Mutating an antibody Fv against an actinomycete carrier domain

The binder, an antibody Fv, covers a patch of helices and connecting loops on a carrier domain-containing protein from Actinomycetes. The patch mixes charged arginines and glutamates with small uncharged residues and a tyrosine.

Target: MTAAMSRDTAETTVRTALRGFAPESYLRAVSEDDSLRATLELDSIDYLTFIERLSAARGARIEEDDYPRLATIRSCVDFLTER

Starting binder: VH: EVQLVQSGAEVKKPGASVKVSCKASGYSFSTSDFHWVRQAPGQGLEWIGYIDLILGLPTYARKFQGRVTMTADTSTSTVYMELSSLRSEDTAVYYCAREPEELPGVIAYWGQGTLVTVSS VL: DVQVTQSPSSLSASVGDRVTITCRSSQSYPKPKFPNTASWYLHKPGKAPQLLIYETSKLASGVPDRFSGSGSGTDFTLTISSLQPEDFATYYCQQEYKDLYTFGQGTKVEIK

Structure prediction before any mutation:
């Protein structure tokens, strides 16, 4: 049984997966259309950590071909809410 | 009304482990993060770590790395903290606390505390 | 881990006094665009800690407005504009740094 994640749950999941990369007050202010890597100054290791957290939350591996789709909160939410 | 109810006082010998529980009620459990904080007699508050319930990932203060394990059971709305290799200086009141759903990173709601006494 | 130091360690005051407590972090956040913040707690023996201030200056729900917070960089201040009998307690600042949380050593506010 795999139900599509709601957009509210997906946004919470994405924002939770960013925890630790910046202060929480700053993370709350990130716009859903901001580039995550540029806005939070994520290096490659940080970004892979973020991807691994999203993979764990959705219960399925995220393939490297899909990484370009994970650039903003909005695009991550779109990705997590797809079937 | 949000309530955090912790397990009762414990007396342990050096070298043992203790597992403290914290049961939450009155809101969605799976969207909150839970912290553990202790206060030894005559000392200040000391942060132990937190567990993220969405990802199931704990983060521990460096001092406790290797001795503490934090877990959650969503079916019973309960978080746990286990501290191993107990020493007398681990005698303290242990608090669970949680973040409001809308304010990640803010430690706002606290349990009543659990006294753990380590004595030989 | 970041060290958080409060000043003073204790003070004596009378009802109605203005009280100021400071809090200093050993490090600022490593990226200049990410401001440090502080939270403040009140703690009385036998009771759970109570959040007073979060994000440096925001009042927690139900906290009277005689409490205020300010600061930036590594230096933060809690002010009680007119001390009340229920305000005699130990106060803790707390800071977040890279997903680690650290409390200051506490400031005991005693009746004069």
């Amino acid at each position: 049984m795999t139900a599509a994640m709601s957009r509210d749950t997906a946004e919470t999941t994405v924002r939770t997966a960013l925890r630790g990369f910046a202060p929480e007050s700053y993370l709350r202010a990130v716009s859903e259309d901001d580039s995550l890597r540029a806005t939070l100054e994520l290096d490659s290791i940080d970004y892979l950590t973020f991807i691994e957290r999203l993979s764990a939350a959705r219960g399925a591996r995220i393939e490297e071909d899909d990484y370009p789709r994970l650039a903003t909160i909005r695009s991550c939410v779109d990705f997590l809410t797809e079937r | 009304e949000v309530q955090l109810v912790q397990s009762g006082a414990e007396v342990k010998k050096p070298g043992a482990s203790v597992k403290v529980s914290c049961k939450a009620s009155g809101y969605s459990f799976s969207t909150s993060d839970f912290h553990w904080v202790r206060q030894a007699p005559g000392q200040g508050l000391e942060w132990i770590g937190y567990i993220d319930l969405i990802l199931g990932l704990p983060t521990y203060a460096r001092k406790f790395q290797g001795r503490v394990t934090m877990t959650a059971d969503t079916s019973t709305s309960t978080v746990y903290m286990e501290l191993s290799s107990l020493r007398s200086e681990d005698t303290a009141v242990y608090y669970c606390a949680r973040e409001p759903e809308e304010l990640p990173g803010v430690i706002a709601y606290w349990g009543q505390g659990t006294l753990v006494t380590v004595s030989s | 881990d970041v060290q958080v130091t409060q000043s003073p360690s204790s003070l004596s005051a009378s009802v109605g006094d203005r009280v100021t407590i400071t809090c200093r972090s050993s490090q600022s956040y490593p990226k200049p665009k990410f401001p440090n913040t502080a939270s403040w707690y009140l703690h009385k023996p036998g009771k759970a800690p109570q959040l007073l201030i979060y994000e440096t200056s925001k009042l927690a729900s139900g906290v009277p407005d005689r409490f205020s917070g300010s600061g930036s960089g590594t230096d933060f201040t809690l002010t009680i504009s007119s001390l009340q009998p229920e305000d005699f307690a130990t106060y803790y600042c707390q800071q977040e740094y890279k997903d680690l949380y650290t409390f200051g050593q506490g400031t005991k506010v005693e009746i004069k």

Numbering is sequential along each chain. Binder residues are marked heavy or light, and all others belong to the target. At the start, target R19 is surrounded by heavy D33, Y50 and E99 and light D99 and Y101, while light CDR-L1 lies over target A22, P23, Y26 and E41.

All structures and binding effects here are computed rather than measured, so they may be mistaken. Each mutant is compared with the reference, the best design so far.

Problem: Does light F34Y leave binding better or worse than the reference?

Solution: Neither; predicted binding is about equal. The CDR-L1 phenylalanine rests against A22, P23, Y26 and L40. Tyrosine keeps all but L40, which suggests that either ring serves here.

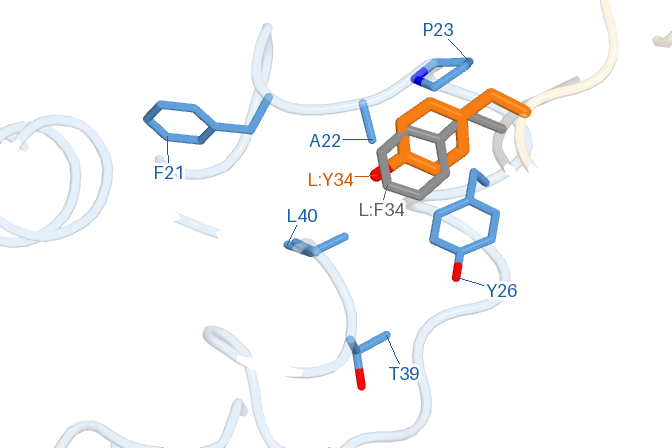
Light F34Y, with the old side chain gray, the new one orange and target residues, including A22, P23, Y26 and L40, blue. Throughout, dashed lines are the polar contacts of just the one model drawn; the description keeps to bonds found in a majority of the models.

Problem: Is it true that heavy L55I leaves binding unaffected?

Solution: Yes, essentially, in the prediction. This CDR-H2 leucine touches T16 and A57, whereas isoleucine touches T16, A17 and R53. One hydrophobic fit against the helices seems as good as the other.

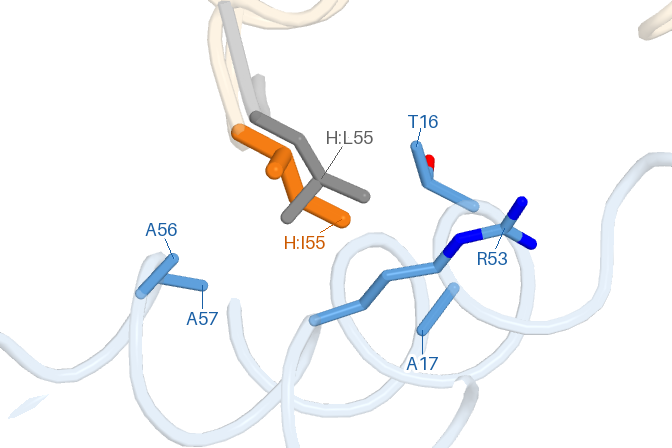
Heavy L55I with target T16, A17, R53 and A57.

Problem: Should the light Y29L mutant bind worse than the reference?

Solution: No, it is expected to bind about the same. Leucine gives up the CDR-L1 tyrosine's contacts with A22 and P23. Elsewhere, heavy I54 leaves T12 and heavy P104 leaves R28, but heavy L57 gains R53 and A56, perhaps compensating.

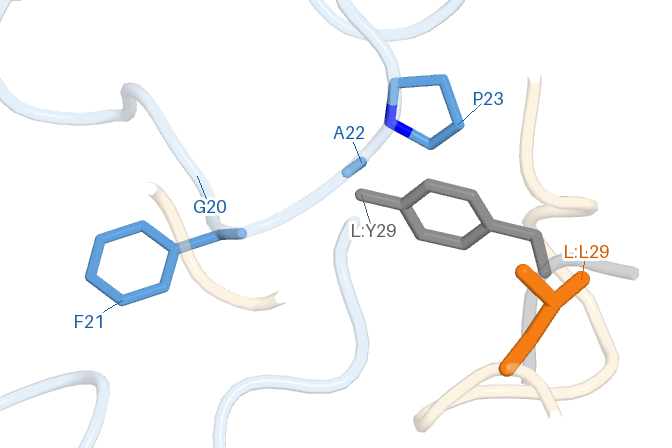
Light Y29L with target G20, F21, A22 and P23.

Problem: Is binding better or worse with heavy G105D?

Solution: Neither, as modelled. The CDR-H3 glycine only grazes R19 and E24. Aspartate hydrogen-bonds to the E24 backbone but brings two negative charges together, and heavy P104 loses R28. Gains and costs may cancel.

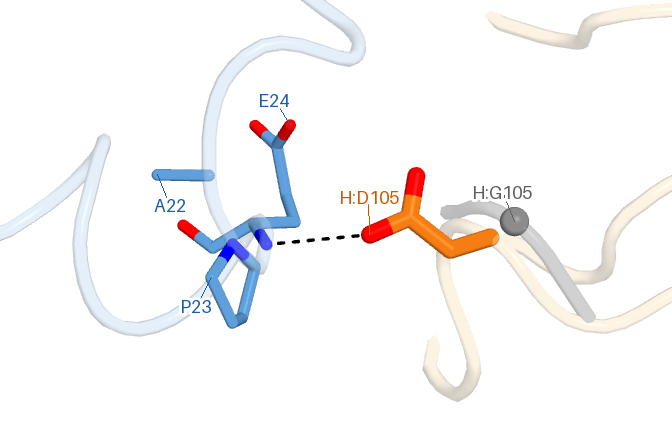
Heavy G105D with target A22, P23 and E24, the old binder laid onto the new pose.

Problem: Would light D99E leave binding unchanged?

Solution: Yes, predicted binding hardly moves. The CDR-L3 aspartate forms a salt bridge with R19, touches G20 and lies near the like-charged E24. Glutamate rests against R19 and G20 without the bridge, and heavy Y50 loses its hydrogen bond to R19, so both bonds appear dispensable.

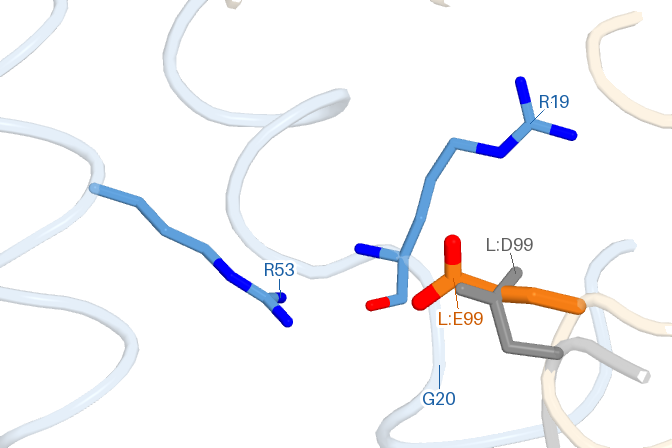
Light D99E with target R19, G20 and R53.

Problem: Should we expect weaker binding from light P35K?

Solution: No, it is predicted to bind better and becomes the reference. The CDR-L1 proline brushes P23 and Y26, and lysine brushes P23 and S25, so contacts do not explain the gain. Removing proline's backbone constraint may let the loop settle more favorably.

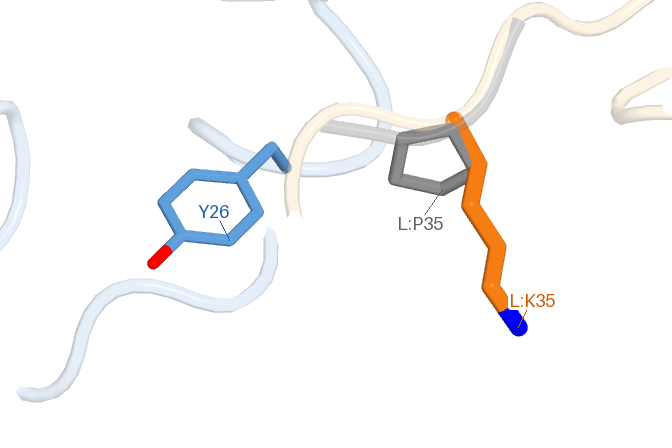
Light P35K with target Y26.

Problem: Does the heavy G105H mutant hold the target more or less tightly than the reference?

Solution: Less tightly, by prediction. Histidine presses on R19 and E24, which glycine hardly reaches, while heavy D52, I54 and L55 lose contact with T16, T13 and A57, respectively. Since aspartate is tolerated here, the bulkier ring may be what unsettles CDR-H2.

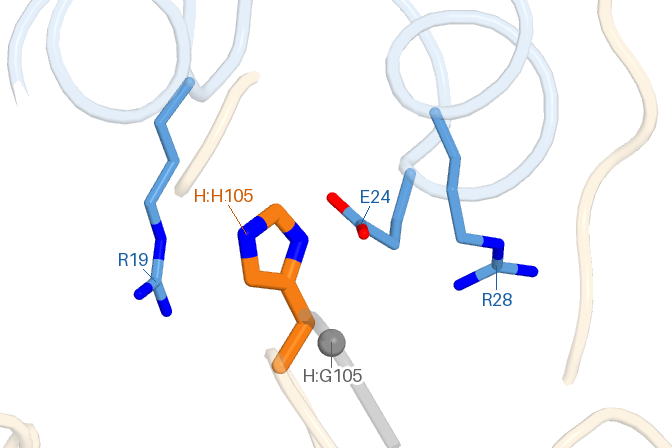
Heavy G105H with target R19, E24 and R28.

Problem: Is it true that light K98M has no effect on binding?

Solution: No, predicted binding rises, and the mutation joins light P35K in the reference. Both side chains at this CDR-L3 position only skim G20, leaving the gain unexplained by contacts. An uncharged, hydrophobic residue may better suit this uncharged stretch of target loop.

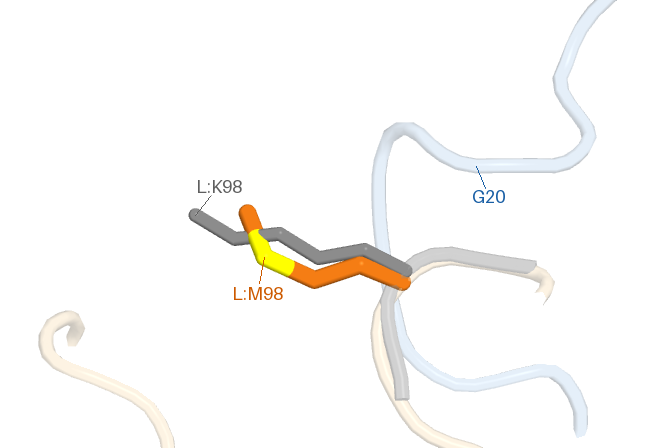
Light K98M with target G20.

Problem: Should the light E96Y mutant bind worse than the reference?

Solution: Yes, it is predicted to be far worse. The CDR-L3 glutamate lies against E24 and hydrogen-bonds to its backbone. The mutant cannot be placed reliably on the target, so its contacts are unknown, but a large ring plausibly cannot stand in for that carboxylate.

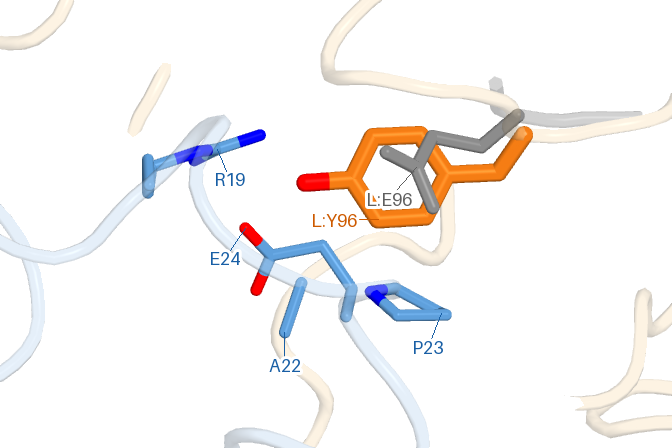
Light E96Y laid onto the earlier design's pose, with target R19, A22, P23 and E24.

Problem: Does heavy P104R strengthen or weaken binding?

Solution: Neither; computed binding is about level. The CDR-H3 proline leans on R28 and makes a backbone hydrogen bond with it. Arginine keeps that bond and adds one to T16, but loses the R28 packing and puts positive charge near R19, possibly an even trade.

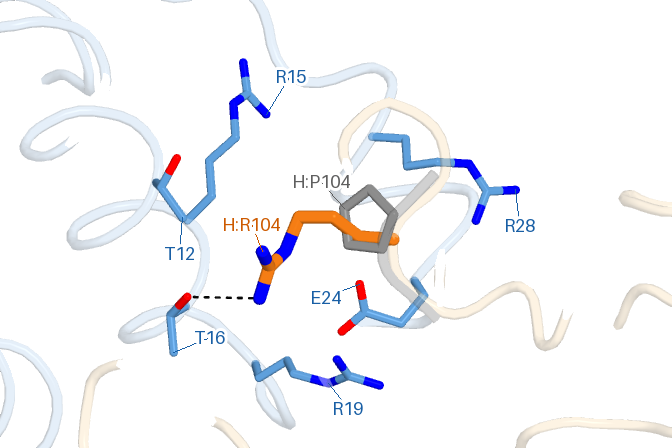
Heavy P104R with target T16, R19 and R28.

Problem: Would binding be unaffected by heavy P104L?

Solution: Yes, the prediction is much the same. Leucine packs against R15 instead of R28, and the backbone hydrogen bond to R28 again survives. The side chain seems to matter little here.

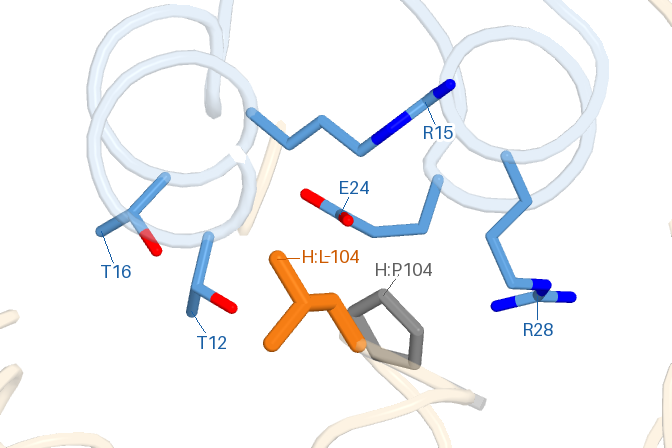
Heavy P104L with target R15 and R28.

Problem: Should light D99K fall below the reference in binding?

Solution: Yes, it is predicted to fall far below. Lysine touches R19 and G20, but loses the aspartate's salt bridge and comes near the positive R53. Hydrogen bonds from heavy Y50 to R19 and heavy P104 to R28 also go. Because glutamate loses the bridge harmlessly, charge reversal is the likelier cause.

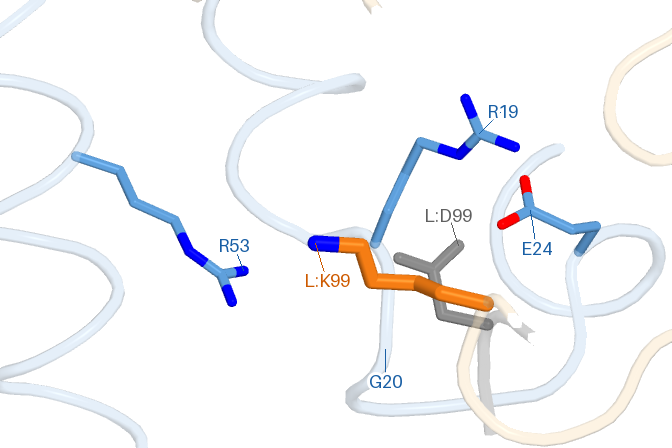
Light D99K with target R19, G20, E24 and R53.

Problem: Does heavy E99F leave binding better or worse?

Solution: Worse, in the model. The CDR-H3 glutamate forms a salt bridge with R19, whereas phenylalanine scarcely meets it. Losing this charge partner probably accounts for the drop.

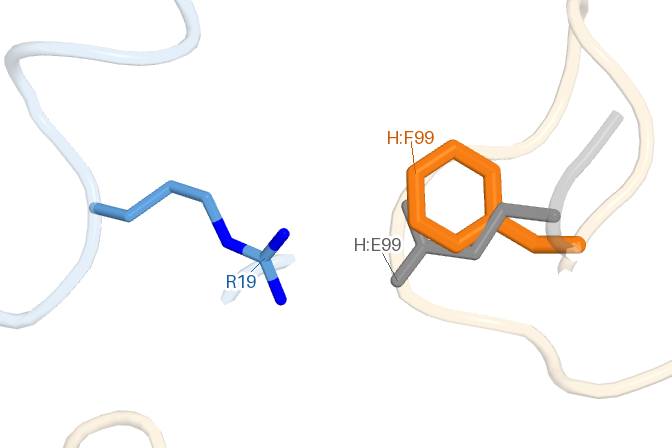
Heavy E99F with target R19.

Problem: Is it true that light T37S leaves binding as it is?

Solution: Yes, essentially no change is predicted. Threonine and serine at this CDR-L1 position both make only glancing contact with S25, so the missing methyl group apparently contributes little.

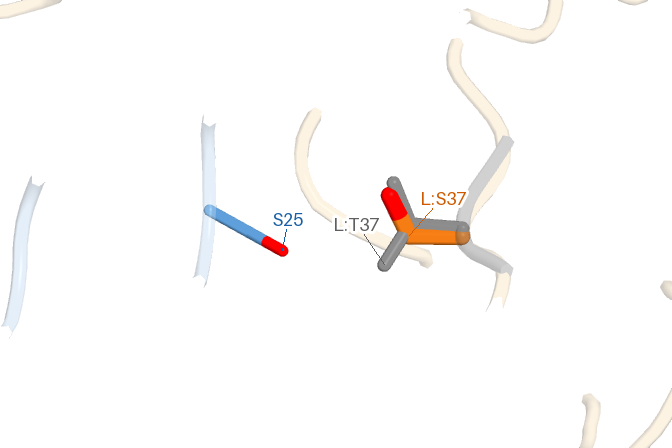
Light T37S with target S25.

Problem: Should the light Y101K mutant bind worse than the reference?

Solution: No, it is predicted to bind better and is carried forward with light P35K/K98M. The CDR-L3 tyrosine hydrogen-bonds to R19, while lysine sets a like charge beside it. R19 also loses its hydrogen bond with heavy Y50 and its salt bridge with light D99. However, light M98 now packs against G20 and A22, and light E55 against R28. The lysine's own contacts do not explain the gain, which may come from this closer fit elsewhere.

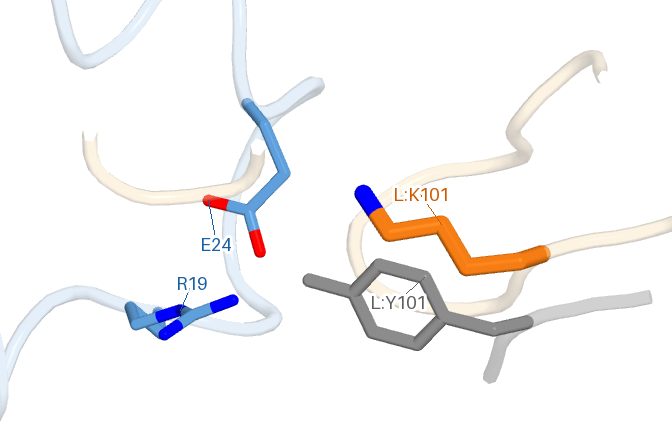
Light Y101K with target R19 and E24.

Problem: Is binding better or worse with heavy H35Q?

Solution: Neither; it is modelled as about equal. The CDR-H1 histidine has no consistent target contact and glutamine only just reaches R19, so there seems little to gain or lose.

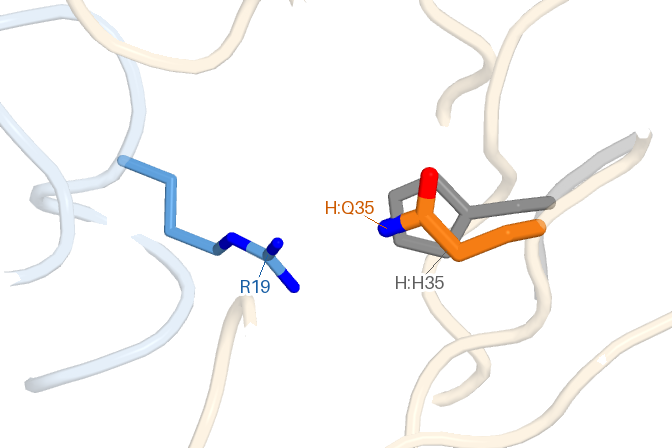
Heavy H35Q with target R19.

Problem: Would light K101P leave binding unaffected?

Solution: No, predicted binding drops sharply. Proline removes the positive charge near R19 but makes no lasting target contact. Although heavy Y50 regains its hydrogen bond to R19, light M98, K31 and K33 lose packing with G20, E41 and Y26, respectively. Proline may distort a backbone that accepts both tyrosine and lysine.

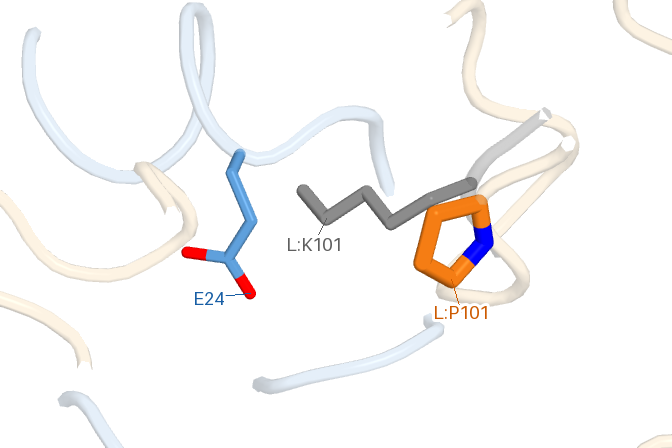
Light K101P with target E24.

The best design overall carries light P35K/K98M/Y101K. It is predicted to bind far better than the start, and its interface is modelled with confidence.

Final binder: VH: EVQLVQSGAEVKKPGASVKVSCKASGYSFSTSDFHWVRQAPGQGLEWIGYIDLILGLPTYARKFQGRVTMTADTSTSTVYMELSSLRSEDTAVYYCAREPEELPGVIAYWGQGTLVTVSS VL: DVQVTQSPSSLSASVGDRVTITCRSSQSYPKPKFKNTASWYLHKPGKAPQLLIYETSKLASGVPDRFSGSGSGTDFTLTISSLQPEDFATYYCQQEYMDLKTFGQGTKVEIK

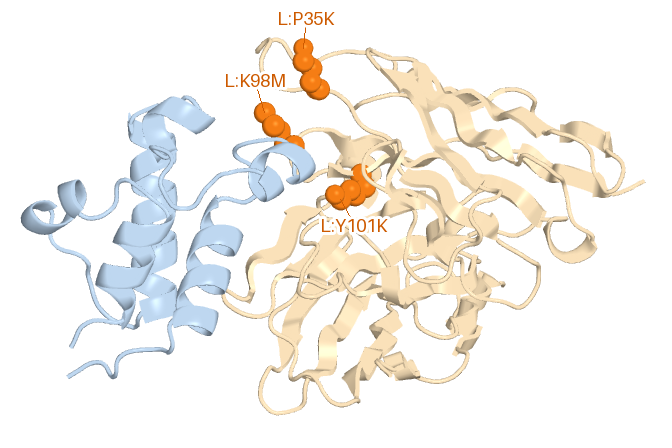
The whole final complex, with the target pale blue, the binder pale orange and side chains that differ from the start as orange spheres.

Against this target, the predictions favor acidic side chains at its polar center: glutamate at heavy 99 to pair with R19, and glutamate at light 96 to bond with the backbone of E24 and S25. Either acid serves at light 99. The final model also holds salt bridges from heavy D33 to R19, light E55 to R28 and light K33 to E41, though no mutant tests them directly.

Around that center, the predictions favor methionine at light 98, lying along the target loop from G20 to P23, and lysine at light 35 and 101, where the benefit appears indirect. Either phenylalanine or tyrosine at light 34 covers A22, P23 and Y26, either leucine or isoleucine at heavy 55 fits the helices, and heavy 104 accepts varied side chains. The changes the predictions disfavor are aromatic rings at light 96 or heavy 99, histidine at heavy 105, a positive charge at light 99 and proline at light 101.